# Mutating an antibody Fv against a bacterial HNH nuclease domain-containing protein

Target, a bacterial HNH nuclease domain-containing protein (possibly one domain of it): MSKAYVSAALKRLVCNRADFACEYCLMPEISVFVPHEIDHIIAEKHGGQTNENNLALACTICNKYKGSDLASIDPMNGEIVRLYHPRRDRWREHFKLEKGEIIPLTSIARVTVKLLQINRPERVEERRLLSQANILDIP

Starting Fv: VH: EVQLQQSGAELARPGASVKLSCKASGYNFTKHDMQWVKQRPGQGLEWIGAILILLNEKRYIQNFKGKATLTADKSSSTAYMQLSSLASEDSAVYYCARIWWGYALDKEDYWGQGTSVTVSS VL: DIVMTQSPASLSMAIGEKVTIRCITSTDIDDGLNWYQQKPGEPPKLLISEASKLKPGVPSRFSSSGYGTDFVFTIENMLSEDVADYYCLQIVSLPLTFGGGTKLEIK

The predicted pose of the binder on its target:
């Protein structure tokens, strides 16, 4: 499957808008060896467009586990629930950062945290260290 | 003003080890990586590896795995590179550098002055 | 690893002539390429970032263009002060990789 072209200008807009941090898990690009990626929030396979309103900056881990998925099963009640959308949702309404753990506050957040494996122990520990060094920002 | 100040020239025998230092000032040392570059006399530039200071994560190009060991001391804002089992091909100038990378780069590079290492029998 | 093929390896030019150096990458790097000048005994100096952005204080006779895999560095009206080694560097992924370099001399 071919991938739609994302211009250098659009990539820069997305990166700058995100302040070079993953818009799901907050990981700053400067703190990892593998560059963050431009994520089609609604995957092209599902009709997602290549424009600023459907693009987000995501770390490779979040992008890998999200893939082309739009929803997952809420572990609390078994319902199918859509994933967090960085352009339409507000991070603080869905998540809380506590000592490196990203605590879900809503069903959308629960499916997103679980599917993207945001709270694997090593990821929580990395965010804890970054938070202590005051280089982890909440949008 | 950002500065990367490297330790002085090293003369070593084959099989020995040396530890080069790079003291950083003028920026948040812990927030950034530190990179190392080799240049043999009359030769081109060769990237060795990088260290992510805060998380203490390291990346080496294959040729330097086992040869170079990168470390850092956050309290002194100093990065180190140890070269082990020195041989004649390790005779070179070694630079520390902070090269910003990724798609949205428009930041300054900073380079140390270089440290000459000479391996002689 | 991204392989950088830089040409020519050496170049002799007269004052006032146009210098052209080419850098070919093994994979698409968009505009993620820097150009450096290195004079003897000095560390490399960044001249052009992101394929075409001239750094402050660098004379306008220096320029570069390219996107994807094929990049060209140009000095219009070479001066004696431009005698140096020149390198391209890709900045999109680790390990960062340099081109083999071009030694520029006066004819």

Antibody residues are marked HC (heavy chain) or LC (light chain), and unmarked residues belong to the target. Numbering is sequential along each chain.

The site centred on a largely hydrophobic target loop running from E29 to P35, with F33 surrounded by HC CDR2, HC W101 and LC L94. HC CDR2 also reached a helical patch comprising E126, L129, L130 and A133. Elsewhere, the basic helix residues K11 and R12 faced acidic LC side chains, and F20 met HC CDR3.

All structures and outcomes were computed, not measured, with each effect judged by comparing predicted interfaces. Every step was made on the best design so far, called the reference.

## Step 1: HC L52I/A104Y

In the starting Fv, HC L52 in CDR2 lay against S31, V32 and F33, while HC A104 in CDR3 touched F20. The pair was predicted to be advantageous, and both mutations entered the reference.

The new side chains kept the same partners, and HC E57 lost contact with F33. A branched isoleucine may have fitted the loop more closely, or tyrosine may have covered more of F20, but their contributions could not be separated.

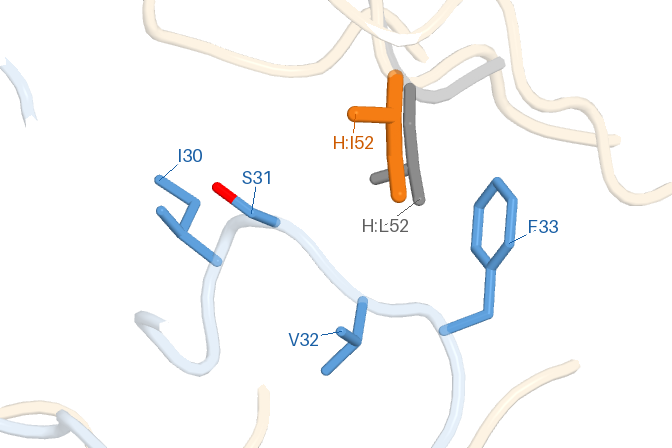
HC L52I, with the old side chain in gray, the new one in orange and target I30, S31, V32 and F33 in blue. Each close-up shows one of several predicted models, with close polar atoms joined by dashes; the text follows the consensus of the predictions, so the two can differ.

## Step 2: LC G32Y

LC G32 in CDR1 had no lasting contact with the target. The predicted effect of tyrosine was positive, and the mutation was carried forward.

The ring settled against P35, probably extending the hydrophobic interface into space that glycine had left empty. HC A50 and HC E57 gained contact with F33, and LC D30 paired with K3. The salt bridge from LC D31 to R12 and the hydrogen bond from LC Y67 to Y5 were lost.

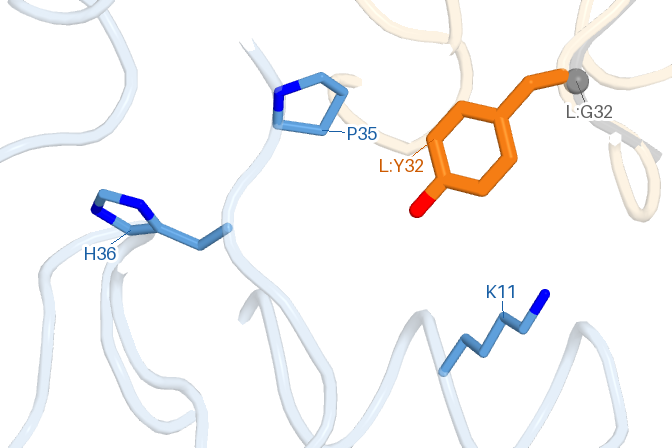
LC G32Y near target K11, P35 and H36, with the old binder laid onto the new pose.

## Step 3: HC L55F

HC L55 in CDR2 rested on E126, L129 and L130 in the helical patch. Phenylalanine was predicted to be damaging, so leucine stayed.

The ring kept those partners and also reached S31, but neighbouring HC L54 shifted from A133 to L129, and HC Y103 came away from K11. The extra bulk may have disturbed a fit that suited the smaller aliphatic side chain.

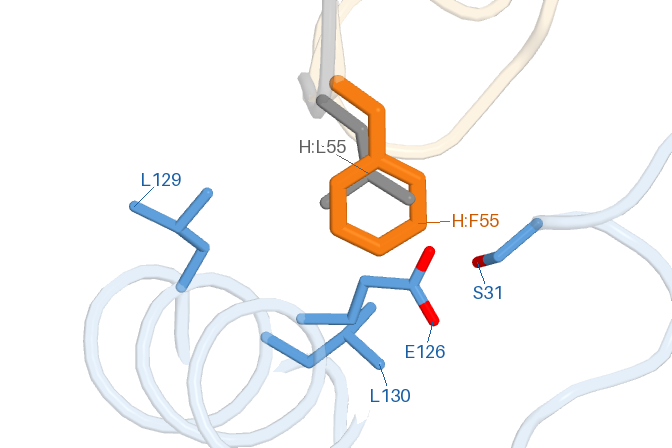
HC L55F among target S31, E126, L129 and L130.

## Step 4: LC D30N/Y32M

In CDR1, LC D30 formed salt bridges with K3 and K11, and LC Y32 leaned on P35. Together the mutations had a negative predicted effect and were dropped.

LC N30 only grazed Y5, A8 and K11, while LC M32 left P35 and merely brushed R12. LC D31 switched from K11 to R12. Removing a charge beside the lysines and removing a ring from the proline were both plausible causes.

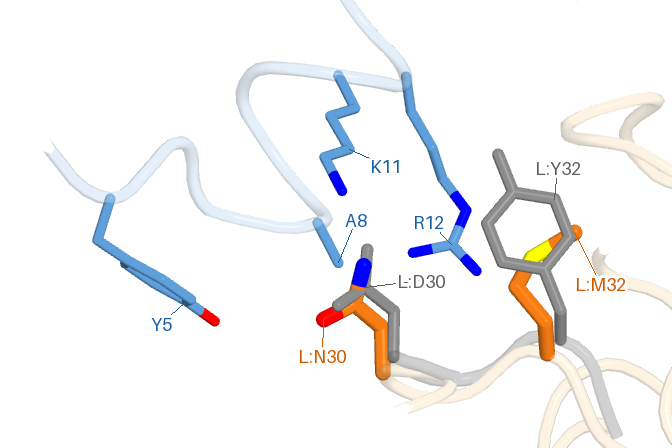
LC D30N/Y32M near target Y5, A8, K11 and R12, with the old binder superposed on the new pose.

## Step 5: HC L55N/LC L94F

HC L55 contacted E126, L129 and L130, and LC L94 in CDR3 sat against F33. This combination was predicted to be severely damaging, and the reference stood.

The Fv could not be placed reliably, leaving no contacts to interpret. Polar asparagine may have suited the target's leucines poorly, or the added phenylalanine may have crowded F33.

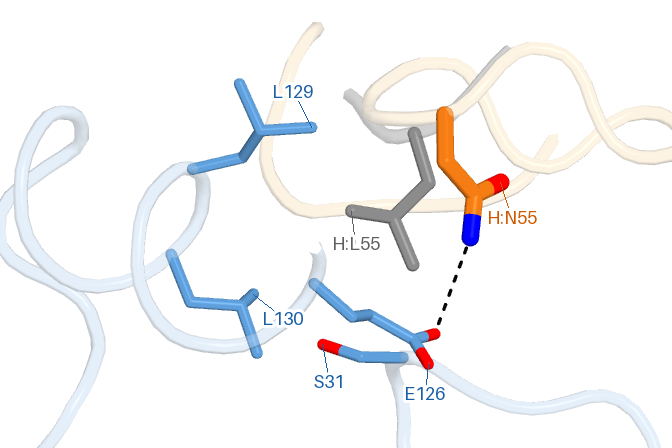
HC L55N with target S31, E126, L129 and L130.

## Step 6: HC L105G

HC L105 in CDR3 lay along R12. Replacing it with glycine had a strongly negative predicted effect, and leucine was retained.

HC G105 made only a glancing contact with F20, and K11 lost its hydrogen bond to HC Y103 and its salt bridge to LC D31. Glycine removes packing surface and frees the backbone, so it may have loosened CDR3 as a whole.

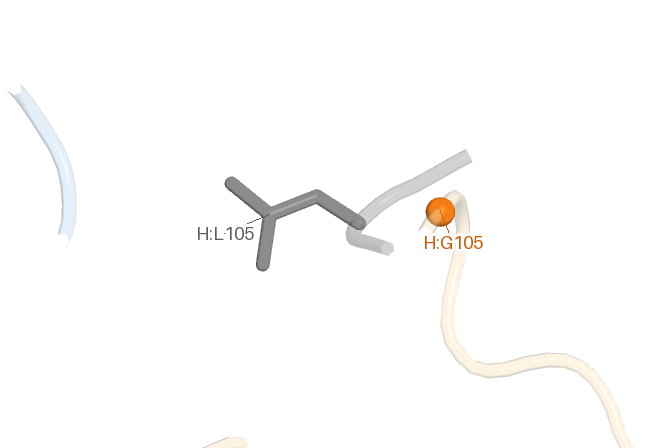
HC L105G, with the old binder laid onto the new pose and no target residue near enough to draw.

## Step 7: HC I52Y

HC I52 was nestled against S31, V32 and F33 in the central loop. Tyrosine was predicted to be highly damaging and was not kept.

No dependable binding pose emerged. Since leucine and isoleucine had both fitted here, the space was probably too tight for a long, rigid aromatic side chain.

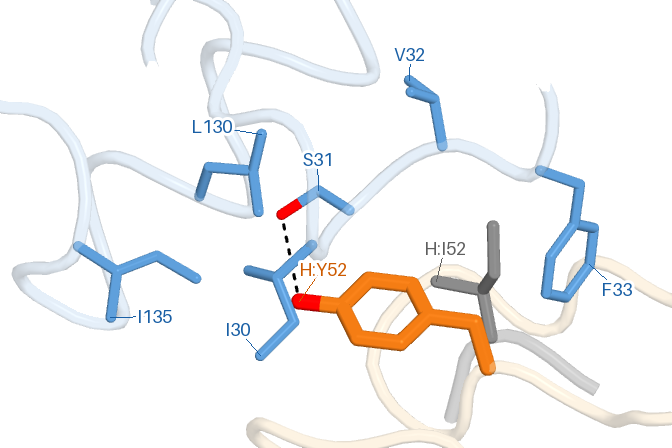
HC I52Y with target I30, S31, V32, F33, L130 and I135.

## Step 8: HC Y103D

HC Y103 in CDR3 lay across K11, R12 and C15 and hydrogen-bonded to K11. The predicted effect of aspartate was strongly negative, leaving the reference unchanged.

HC D103 touched only C15 and formed no salt bridge with the nearby basic residues. HC L105 moved from R12 to F20. Lysine and arginine have long nonpolar stems, and a broad ring covering them apparently suited this spot better than a short acid.

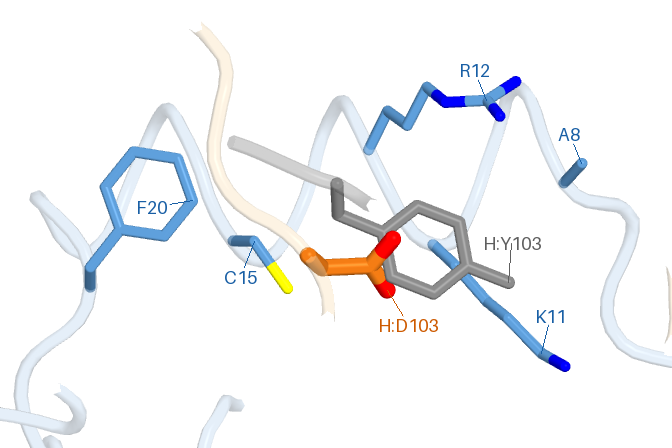
HC Y103D beside target A8, K11, R12, C15 and F20.

## Step 9: HC L54R

HC L54 in CDR2 covered L130 and A133. Arginine was predicted to be very damaging, so the reference kept leucine.

The placement of the Fv became too uncertain to assign contacts. A likely cause was the cost of burying a long, charged side chain against the nonpolar part of the helix.

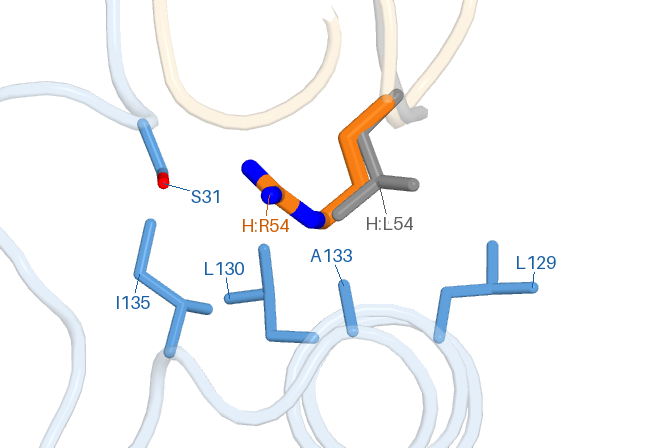
HC L54R with target S31, L129, L130, A133 and I135.

## Step 10: HC Y103E/Y104N

HC Y103 engaged K11, R12 and C15. In the current reference, HC Y104 spanned F20, E29 and I30, with a hydrogen bond to E29. Replacing both had a large negative predicted effect, and neither mutation was adopted.

HC E103 scarcely reached F20, and HC N104 held F20 alone. The loss of aromatic surface probably mattered, and, as in step 8, an acid at HC position 103 found no salt bridge.

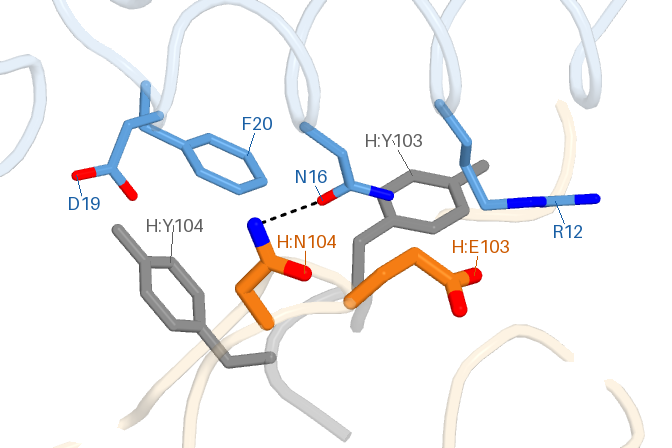
HC Y103E/Y104N near target R12, N16, D19 and F20, with the old binder overlaid on the new pose.

## Step 11: LC D31S

LC D31 in CDR1 formed a salt bridge with K11. The change to serine was predicted to be strongly damaging and was discarded.

LC S31 had no persistent target partner. HC Y103 also lost its hydrogen bond to K11, and HC CDR2 gave up some packing against F33 and L130. Neutral serine cannot replace an ion pair, which may have helped to position the whole Fv.

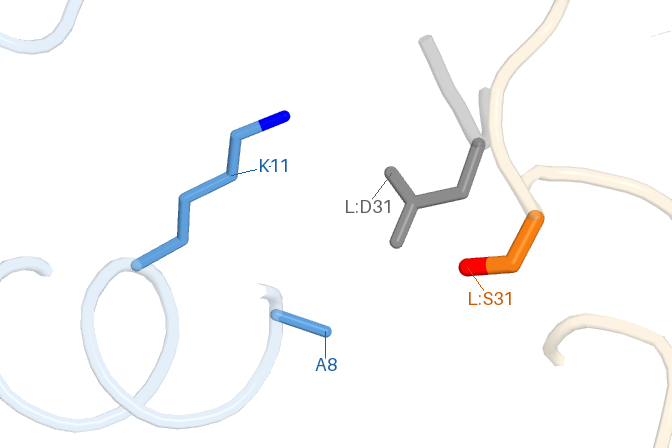
LC D31S beside target A8 and K11.

## Step 12: HC Y104R

HC Y104, which covered F20, E29 and I30 and hydrogen-bonded to E29, was here mutated alone. The predicted effect was sharply negative, and tyrosine remained.

HC R104 still touched E29 and I30 and bonded to the E29 backbone, but it left F20 and made no salt bridge. This suggested that a ring against F20 was worth more than a positive charge near E29.

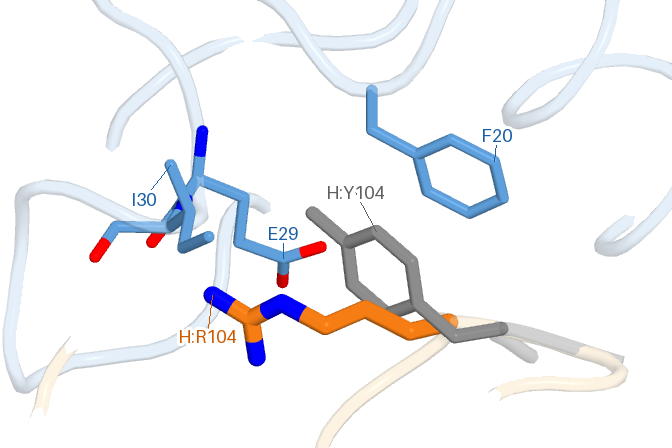
HC Y104R with target F20, E29 and I30.

## Step 13: LC D28Y

LC D28 in CDR1 sat at the rim of the interface, just brushing K3. Tyrosine there was predicted to be severely damaging and was not carried forward.

The ring found no stable partner. LC D30 lost its salt bridge to K3, HC A50 left F33, and HC Y103 lost its hydrogen bond to K11. A less acidic loop may have attracted the target's lysines more weakly, though so faint an original contact hardly explained the size of the effect.

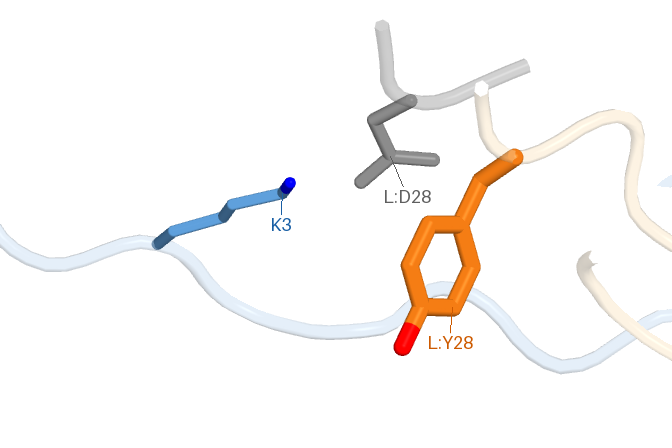
LC D28Y near target K3.

## Step 14: HC L54E/Y104K

HC L54 lay on L130 and A133, and HC Y104 on F20, E29 and I30. The pair's predicted effect was strongly negative, so the reference stayed as it was.

The complex had no trustworthy pose. Both mutations put charge where hydrophobic packing had been, as in steps 9 and 12, and either could have been responsible.

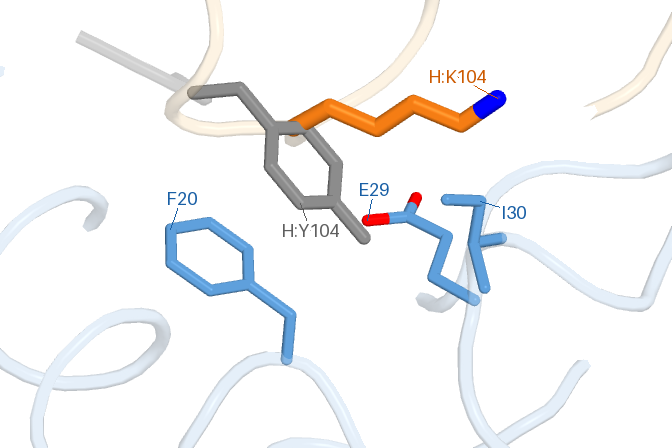
HC Y104K with target F20, E29 and I30.

## Step 15: HC D106R

HC D106 in CDR3 made no sustained contact with the target. Reversing its charge was predicted to be highly advantageous, and this design became the reference.

HC R106 had no steady partner either. Elsewhere, HC L54 gained I135 and HC E57 packed against E126, while HC W100 left I30, HC L105 left R12, and HC Y103 lost its hydrogen bond to K11. These exchanges did not readily explain the gain, which may have come indirectly from CDR3 shape or overall charge.

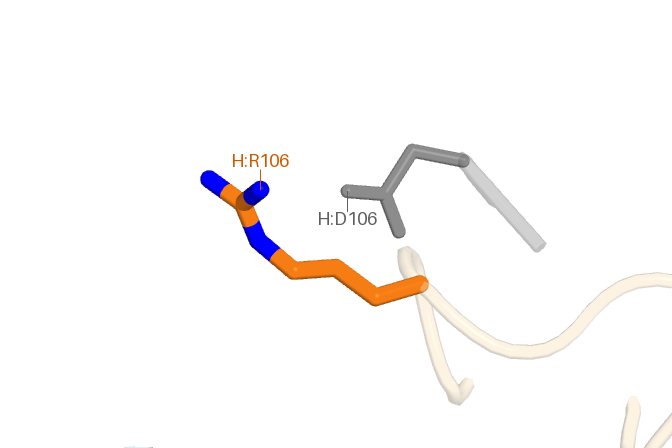
HC D106R, with the old binder superposed on the new pose and no target residue close enough to show.

## The best design

The design from step 15 was the best overall, carrying HC L52I/A104Y/D106R and LC G32Y. Its interface was modelled with confidence and predicted to be far better than that of the starting Fv.

Final Fv: VH: EVQLQQSGAELARPGASVKLSCKASGYNFTKHDMQWVKQRPGQGLEWIGAIIILLNEKRYIQNFKGKATLTADKSSSTAYMQLSSLASEDSAVYYCARIWWGYYLRKEDYWGQGTSVTVSS VL: DIVMTQSPASLSMAIGEKVTIRCITSTDIDDYLNWYQQKPGEPPKLLISEASKLKPGVPSRFSSSGYGTDFVFTIENMLSEDVADYYCLQIVSLPLTFGGGTKLEIK

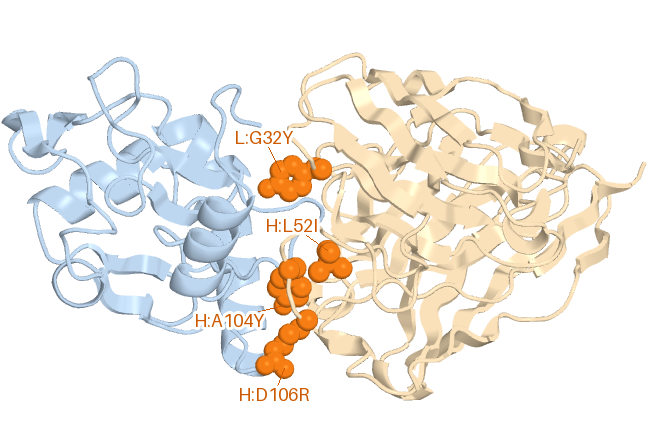
The whole final complex, with the target in pale blue, the binder in pale orange and side chains that differ from the start as orange spheres.

## What the target wants from a binder

Around the central loop, the predictions favored close hydrophobic packing: an aliphatic residue at HC 52 and tyrosine at LC 32 against P35, alongside HC W101 and LC L94 at F33 and V34. On the helical patch, they favored leucine at HC 54 and HC 55. In HC CDR3, they preferred tyrosine at HC 103 over K11 and R12, tyrosine at HC 104 across F20, E29 and I30, and leucine over glycine at HC 105.

Negative charge was favored in LC CDR1 facing the target's lysines, most clearly at LC 31, also at LC 28 and possibly at LC 30. At HC 106, arginine was much preferred to aspartate despite lacking a steady contact.

The predictions argued against aromatic bulk at HC 52 or HC 55, charged replacements at HC 54, HC 103 or HC 104, and stripping acids from LC CDR1. A nearby opposite charge on the target was not enough reason to give up a well-packed ring.